# Shaping a nanobody against ThiS

The target is the sulfur carrier protein ThiS from Micrococcales.

Target sequence: MMTETIRVNGDAIDARPEDTLLDLVVRLTGHALHHDGSRVDGGRLGVAVAVGGAVVPRSRWSAHQVAAGDEIEIVTAVQGG

Starting nanobody, numbered sequentially along the chain: EVQLLESGGGEVQPGGSLRLSCAASGFTGSVIQESWYRQAPGKQREWVSVIDDSGDTYYAESVKGRFTISRDNAKNTLYLQMSSLRAEDTAVYYCTSLYRYSSNLFNFRDYWGQGTLVTVKP

Modelled complex:
Amino acid sequence: MMTETIRVNGDAIDARPEDTLLDLVVRLTGHALHHDGSRVDGGRLGVAVAVGGAVVPRSRWSAHQVAAGDEIEIVTAVQGG
Amino acid sequence: EVQLLESGGGEVQPGGSLRLSCAASGFTGSVIQESWYRQAPGKQREWVSVIDDSGDTYYAESVKGRFTISRDNAKNTLYLQMSSLRAEDTAVYYCTSLYRYSSNLFNFRDYWGQGTLVTVKP
């Protein structure tokens, strides 16, 4: 079984070559997501993702395959500003 | 076509404050997401802050608690309020917007401003 190592918030994580950012967010948050990155249960997700210092919009997560050596940031929304 | 124009940059002492503005013109669709990026000399451009279409805000760890992103929809203007500025905040700051082009429901476009320089004196 082939896996690749990526970094998420500084931690090394194994991922399959076919995994997308959508798959990663589902795995790490435990929320079921529609293809566009919205929660299936209709709640607010409150998560943003950046790869290599560039934000990937939620609507593009399902098309963004992870790659070995990716530096991924998963960021939660700021509460109460 | 959408054009983004940043303003508000300049020189400031450490601990100072600046407010950056990003005025959008030529708006024709729905805003999906707006962001600020910065690029320091000799470094890669990095994200600073994001506001999404639900109004949630996100910050890079290096600026969290010091910078505030906001939007004035009536003026079509994005802001970045910067406080407690440090020398490492010196950079050209860019605003970006992701728009859904109104003539095509699935056509998204990224737009970038030309940048405004912020210099925090050592």

The structures and binding effects described here, however plausible, are computed and have not been measured.

## The CDR2 aromatic residue

Is the nanobody's Tyr58Ile variant a stronger binder?

No, it is predicted to be far weaker, so the starting sequence remains the working design. Tyr58, in CDR2, lies against the target's Gly46, Val47, Ala48, Val75, Thr76 and Ala77. With isoleucine, no reliable binding arrangement emerges. A short, branched side chain probably cannot cover this patch of strand and loop as a flat ring does.

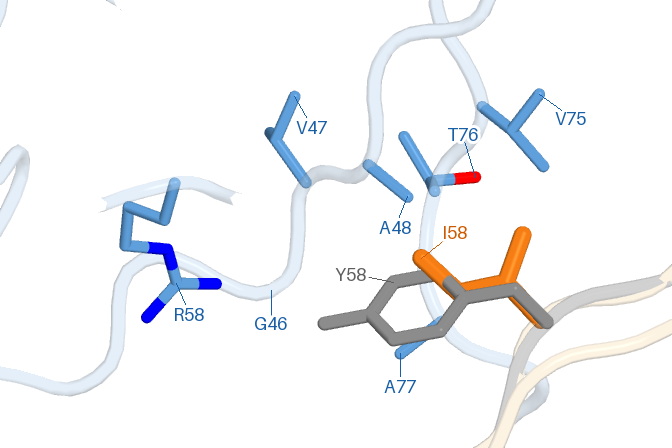
Tyr58Ile overlaid on the earlier pose near target Gly46–Ala48 and Val75–Ala77, with the old side chain gray, the new one orange and target residues blue. Throughout, dashed lines are the polar contacts of just the one model drawn; some don't hold up in repeat predictions, and the text doesn't count them.

Imagine a candidate that differs from the working design only by Tyr58Phe. How would its affinity compare?

Its predicted affinity is roughly unchanged, and the edit is not kept. Phenylalanine touches the same target residues as tyrosine, suggesting that at this stage the ring matters more than its hydroxyl.

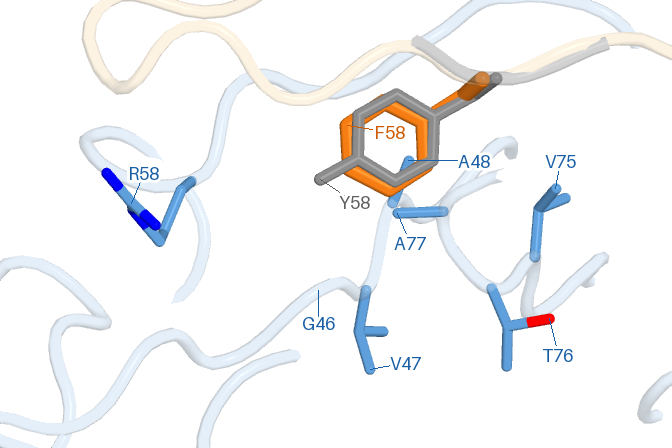
Tyr58Phe beside target Gly46–Ala48, Arg58 and Val75–Ala77.

Is Tyr58Val + Asp110Trp a weaker or stronger partner for the target?

Far weaker, by prediction, and both edits are dropped. The candidate has no dependable modelled fit. It gives up both the ring at 58 and the salt bridge from CDR3's Asp110 to target Arg60. Either loss could hurt, and their effects cannot be separated.

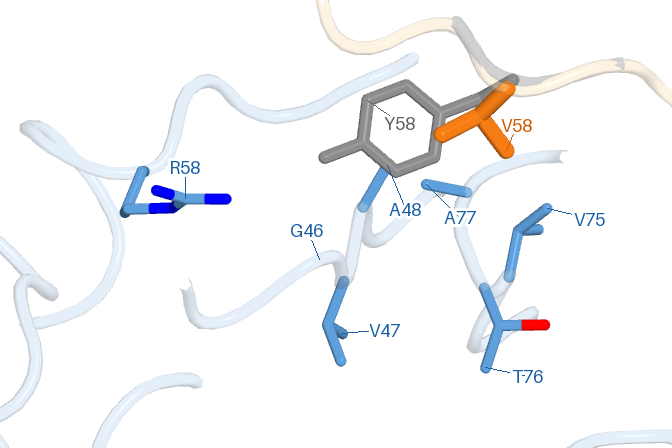
Tyr58Val overlaid on the earlier pose near target Gly46–Ala48 and Val75–Ala77.

## The CDR3 and CDR1 loops

Would you call Leu105Pro a gain or a loss for binding?

A predicted gain, and Pro105 enters the working design. Leu105, in CDR3, has no stable contact with the target, and proline only grazes target Ser59. The larger differences lie elsewhere: binder Phe106 now rests against target Asp36, and binder Tyr58 hydrogen-bonds to the target's Arg58 and Val47 backbone. Proline restricts the backbone, so it may favor a loop shape that seats other residues better.

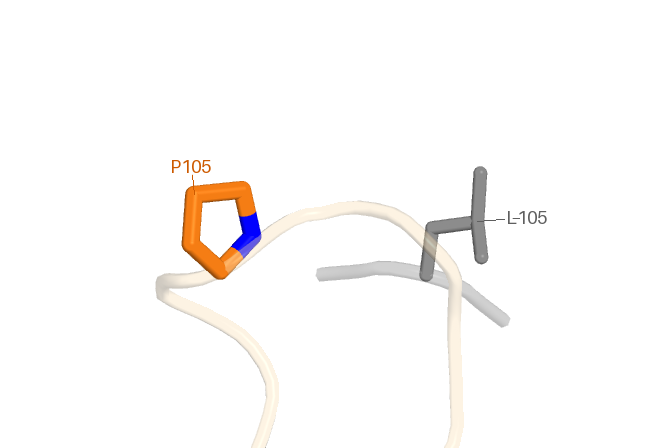
Leu105Pro with the old binder overlaid on the new pose and no target residue near enough to draw.

Does Ser30Thr make a stronger binder?

No, it is predicted to bind about as well, and Ser30 stays. Neither side chain at this CDR1 position keeps hold of the target, so the added methyl group presumably has nothing to engage.

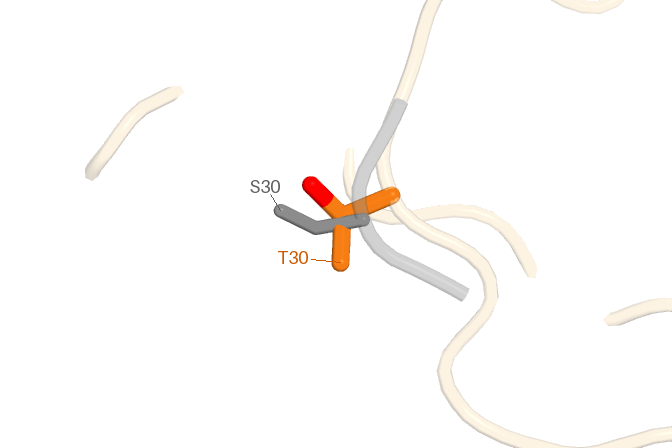
Ser30Thr, with no target residue near enough to draw.

## CDR2 and CDR3 side chains

Suppose the only edit is Asp56Ser. How would affinity compare with the working design?

Predicted affinity is far lower, so Asp56 stays. This CDR2 aspartate forms a salt bridge with target Arg44 and sits against target Ala77. The serine candidate finds no convincing bound position. Serine is polar but shorter and uncharged, which points to the charge pair as an important anchor.

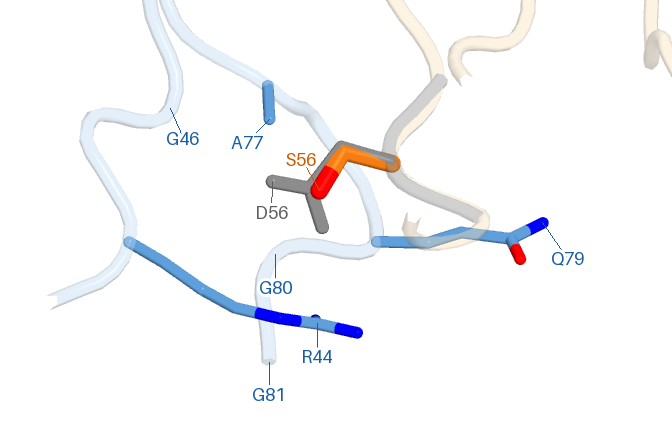
Asp56Ser overlaid on the earlier pose near target Arg44, Gly46 and Ala77.

Is Asp52Glu + Tyr58Lys a weaker or stronger partner?

Much weaker, the prediction suggests, and neither edit is kept. In the working design, CDR2's Asp52 pairs with target Arg58, while binder Tyr58 supplies its packing and hydrogen bonds. The candidate cannot be placed reliably on the target. Glutamate keeps the charge but extends its reach, and lysine replaces a ring with a positive charge near that arginine. Either could contribute.

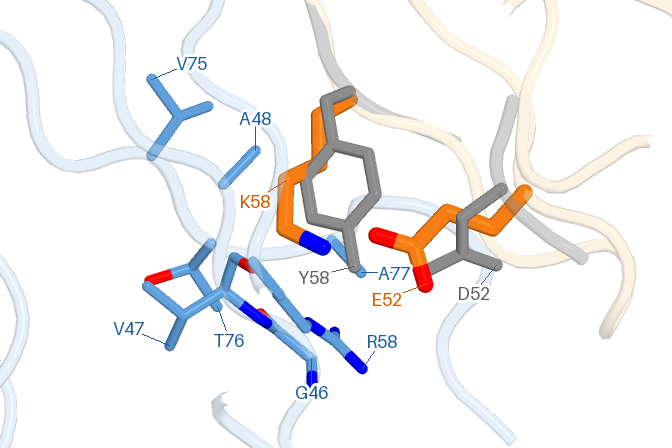
Asp52Glu + Tyr58Lys overlaid on the earlier pose near target Gly46–Ala48, Arg58 and Val75–Ala77.

In your view, is Ser54Asp + Phe108Leu a gain or a loss?

A computed gain, and both edits join Pro105 in the working design. In CDR2, Asp54 keeps serine's backbone hydrogen bond to target Arg44, and adds packing against that residue and a salt bridge to target Arg58. In CDR3, Phe108 lies against target Pro57 and Arg60, whereas leucine only brushes these and Ser59.

Binder Pro105 also gains contact with target Asp36 and a backbone hydrogen bond to target Ser59. An acid plausibly suits the arginines, and a smaller residue at 108 may let CDR3 settle, but this candidate cannot apportion the credit.

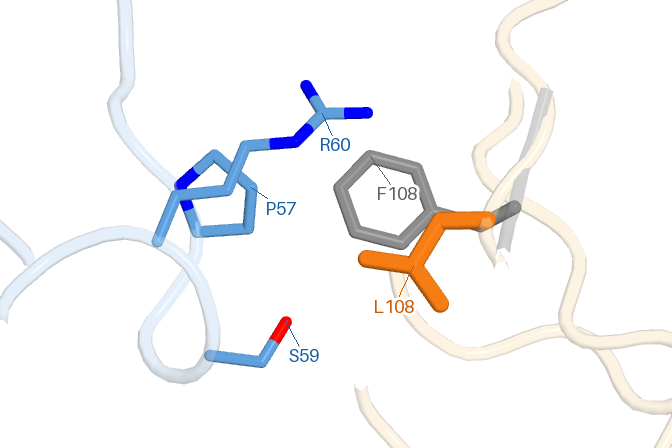
Phe108Leu beside target Pro57, Ser59 and Arg60.

Is the Pro105Leu + Leu108Phe candidate a stronger binder?

No, it is predicted to be weaker and is set aside. Leu105 still touches target Asp36 but lacks proline's backbone hydrogen bond to Ser59. Phe108 skims target Ser59 and Arg60, without leucine's light touch on Pro57. Binder Tyr58 loses its hydrogen bond to target Arg58, and binder Phe106 leaves target Ser59. Restoring the original CDR3 seems to disturb the fit beyond the edited positions.

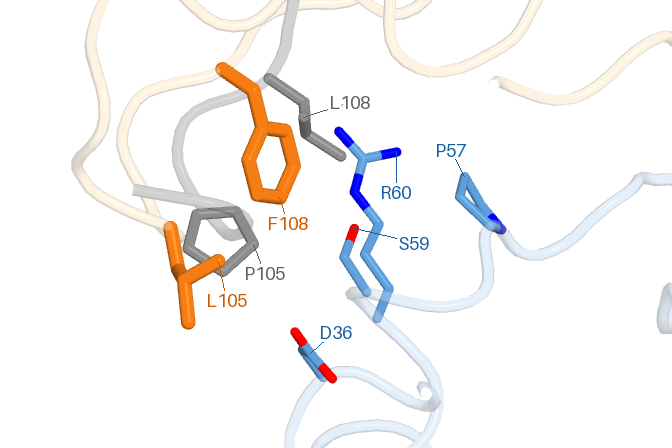
Pro105Leu + Leu108Phe beside target Asp36, Pro57, Ser59 and Arg60.

Picture the working design with Asp54Ser + Tyr58Phe. How would its affinity compare?

It is computed to be lower, and neither edit is kept. Ser54 retains the backbone hydrogen bond to target Arg44 but loses the packing there and the salt bridge to target Arg58. Phe58 preserves the ring contacts but lacks the hydrogen bonds to target Val47 and Arg58. The earlier neutral result for Tyr58Phe comes from a design without those bonds, so either edit could matter now.

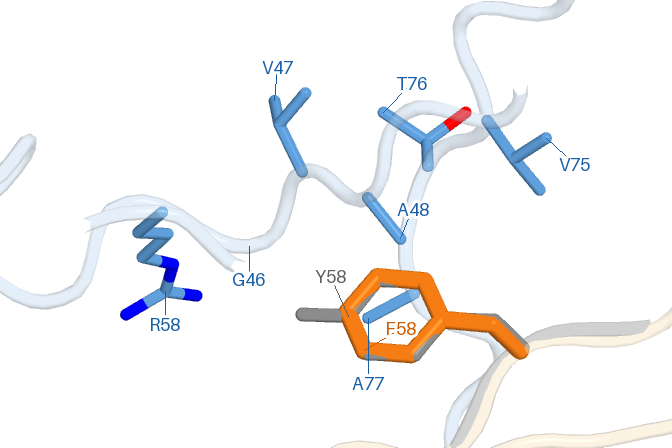
Tyr58Phe near target Gly46–Ala48, Arg58 and Val75–Ala77.

## Around the target's Arg58 helix and nearby loops

Does Leu108Ser make a weaker or stronger partner?

A far weaker one, as modelled, so Leu108 stays. Serine trades leucine's light contacts with target Pro57, Ser59 and Arg60 for a hydrogen bond to Arg60, and binder Gln33 settles against Pro57. However, binder Tyr58 loses its bond to target Arg58, while target Ser59 loses its hydrogen bond with binder Pro105 and its packing with Phe106. Leucine's nonpolar bulk may support the surrounding interface in a way the new hydrogen bond cannot replace.

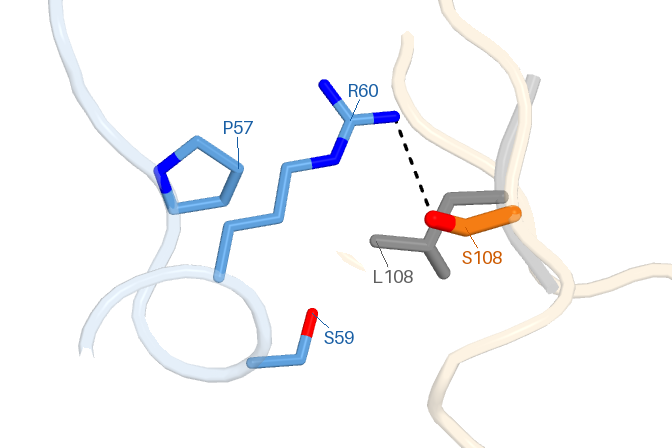
Leu108Ser beside target Pro57, Ser59 and Arg60.

Would you judge Gln33Leu a gain or a loss?

Neither: the prediction is a wash, and Gln33 stays. This CDR1 glutamine lightly touches target Val55 and Pro57, while leucine sits more firmly on Pro57. Meanwhile, binder Pro105 loses contact with target Asp36, and binder Asp110 loses its salt bridge to target Arg60. The local gain and the other losses may cancel.

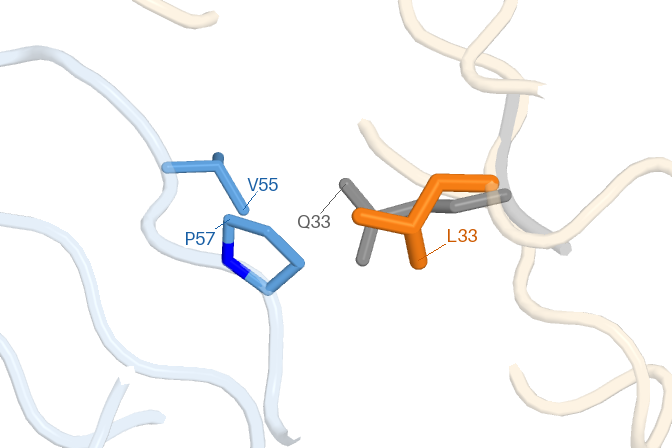
Gln33Leu beside target Val55 and Pro57.

Is Asp52Pro + Asp56Thr a stronger binder?

No, it is expected to be far weaker, and both aspartates stay. The edits remove the acids that pair with target Arg58 and Arg44, respectively, and no trustworthy complex results. Lost charge pairing is a likely cause, though proline could also distort CDR2.

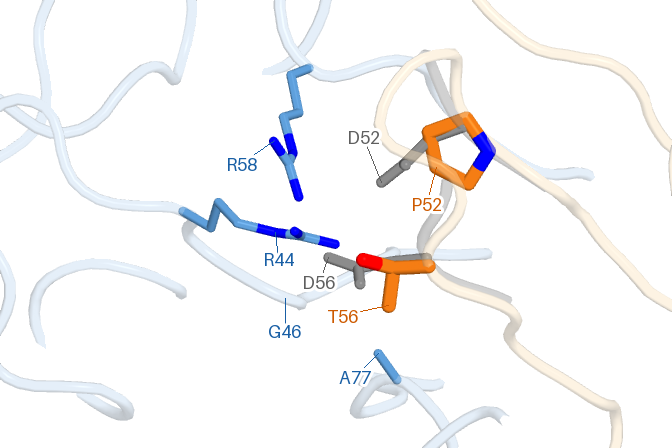
Asp52Pro + Asp56Thr overlaid on the earlier pose near target Arg44, Gly46, Arg58 and Ala77.

Imagine Gln33Phe as the only difference from the working design. How would affinity compare?

Predicted affinity is lower, and the edit is dropped. Phenylalanine presses on target Pro57, which glutamine only brushes, but the salt bridges from binder Asp54 to target Arg58 and from binder Asp110 to target Arg60 disappear. As with leucine, closer packing here comes with losses elsewhere, and the larger ring may shift the fit enough to make a net cost.

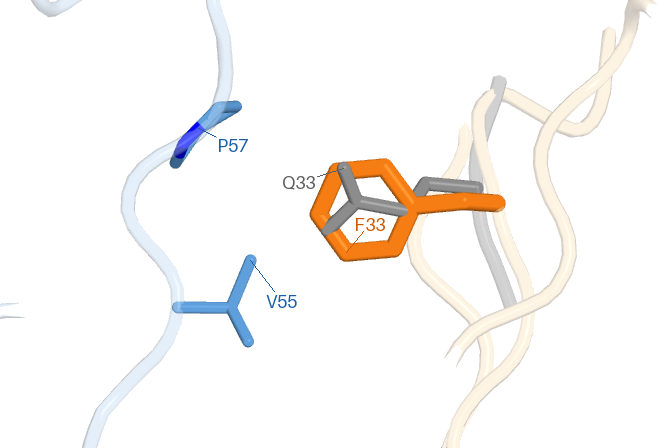
Gln33Phe beside target Val55 and Pro57.

Is Leu108Phe, on its own, a weaker or stronger partner?

Weaker, by prediction, so Leu108 remains. Phenylalanine leans on target Arg60 in place of leucine's light contacts with Pro57, Ser59 and Arg60. The contacts alone do not explain the drop, but the single edit shows that leucine contributes to the earlier paired gain. Since serine fares far worse than leucine too, this position seems to suit a medium-sized nonpolar side chain.

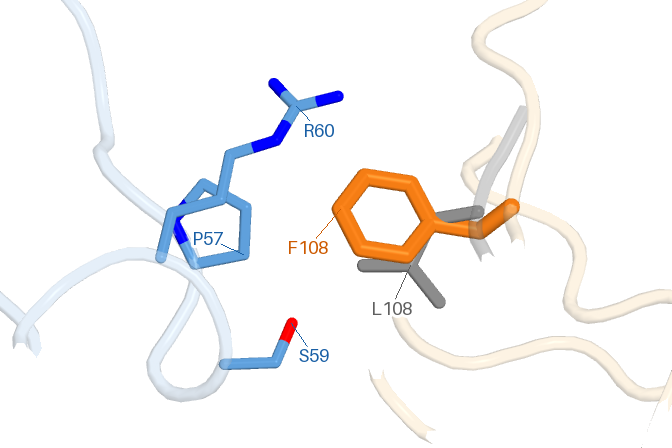
Leu108Phe beside target Pro57, Ser59 and Arg60.

Is Pro105Arg, in your view, a gain or a loss for binding?

A predicted gain, and Arg105 is carried forward. Proline's packing against target Asp36 and backbone hydrogen bond to target Ser59 give way to a salt bridge with Asp36. Proline may improve on leucine through loop shape, while arginine appears to do better still by reaching an opposite charge.

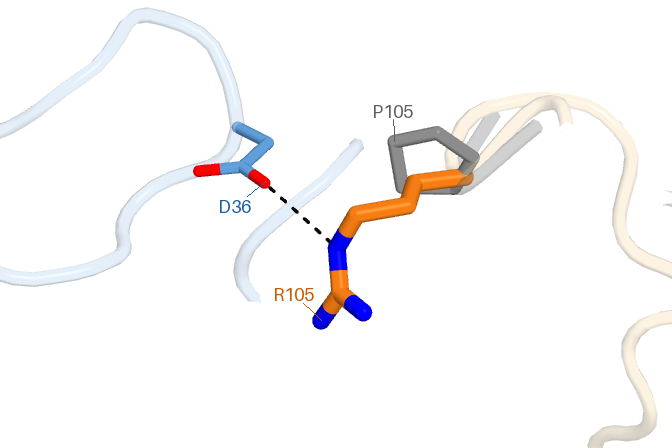
Pro105Arg beside target Asp36.

## The whole interface

The best design carries Ser54Asp + Leu105Arg + Phe108Leu. It is predicted to bind far better than the start, with a confidently modelled interface.

Final sequence: EVQLLESGGGEVQPGGSLRLSCAASGFTGSVIQESWYRQAPGKQREWVSVIDDDGDTYYAESVKGRFTISRDNAKNTLYLQMSSLRAEDTAVYYCTSLYRYSSNRFNLRDYWGQGTLVTVKP

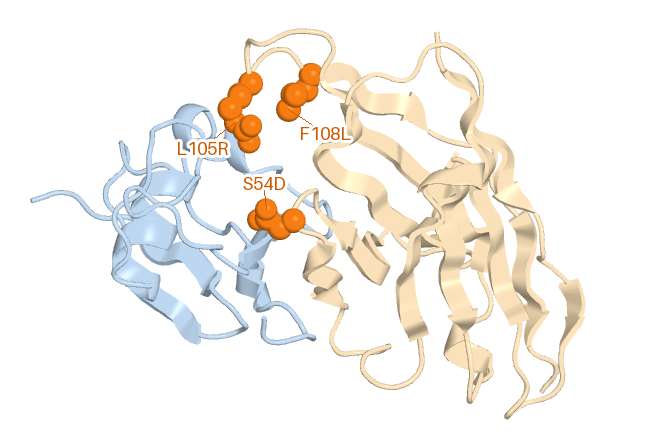
The final complex, with the target pale blue, the binder pale orange and side chains that differ from the start as orange spheres.

The predictions favor an aromatic ring at binder position 58, covering target Gly46–Ala48 and Val75–Ala77, with tyrosine adding hydrogen bonds. They also favor aspartates at 52, 54 and 56, facing target Arg44 and Arg58, although only Asp56 is tested alone. In CDR3, they favor arginine at 105, opposite target Asp36, and leucine at 108.

Other contacts in the final model are never probed individually. Framework Tyr37 and Trp47, with CDR2's Val50, cover the target around Gly53–Val55, and Trp47 also reaches Ala50, Glu73 and Val75. Binder Thr57 and Tyr59 hold target Val78. In CDR3, Leu98 meets target Pro57, Phe106 meets target His35, Asp36 and Ser59, and Asp110 pairs with target Arg60.

The predictions argue against removing the ring at 58, neutralizing the CDR2 acids, or putting serine or phenylalanine at 108. Nonpolar replacements at 33 bring no net benefit, and phenylalanine there is a loss. Added contacts are favored when they leave the salt bridges to the target's arginines intact.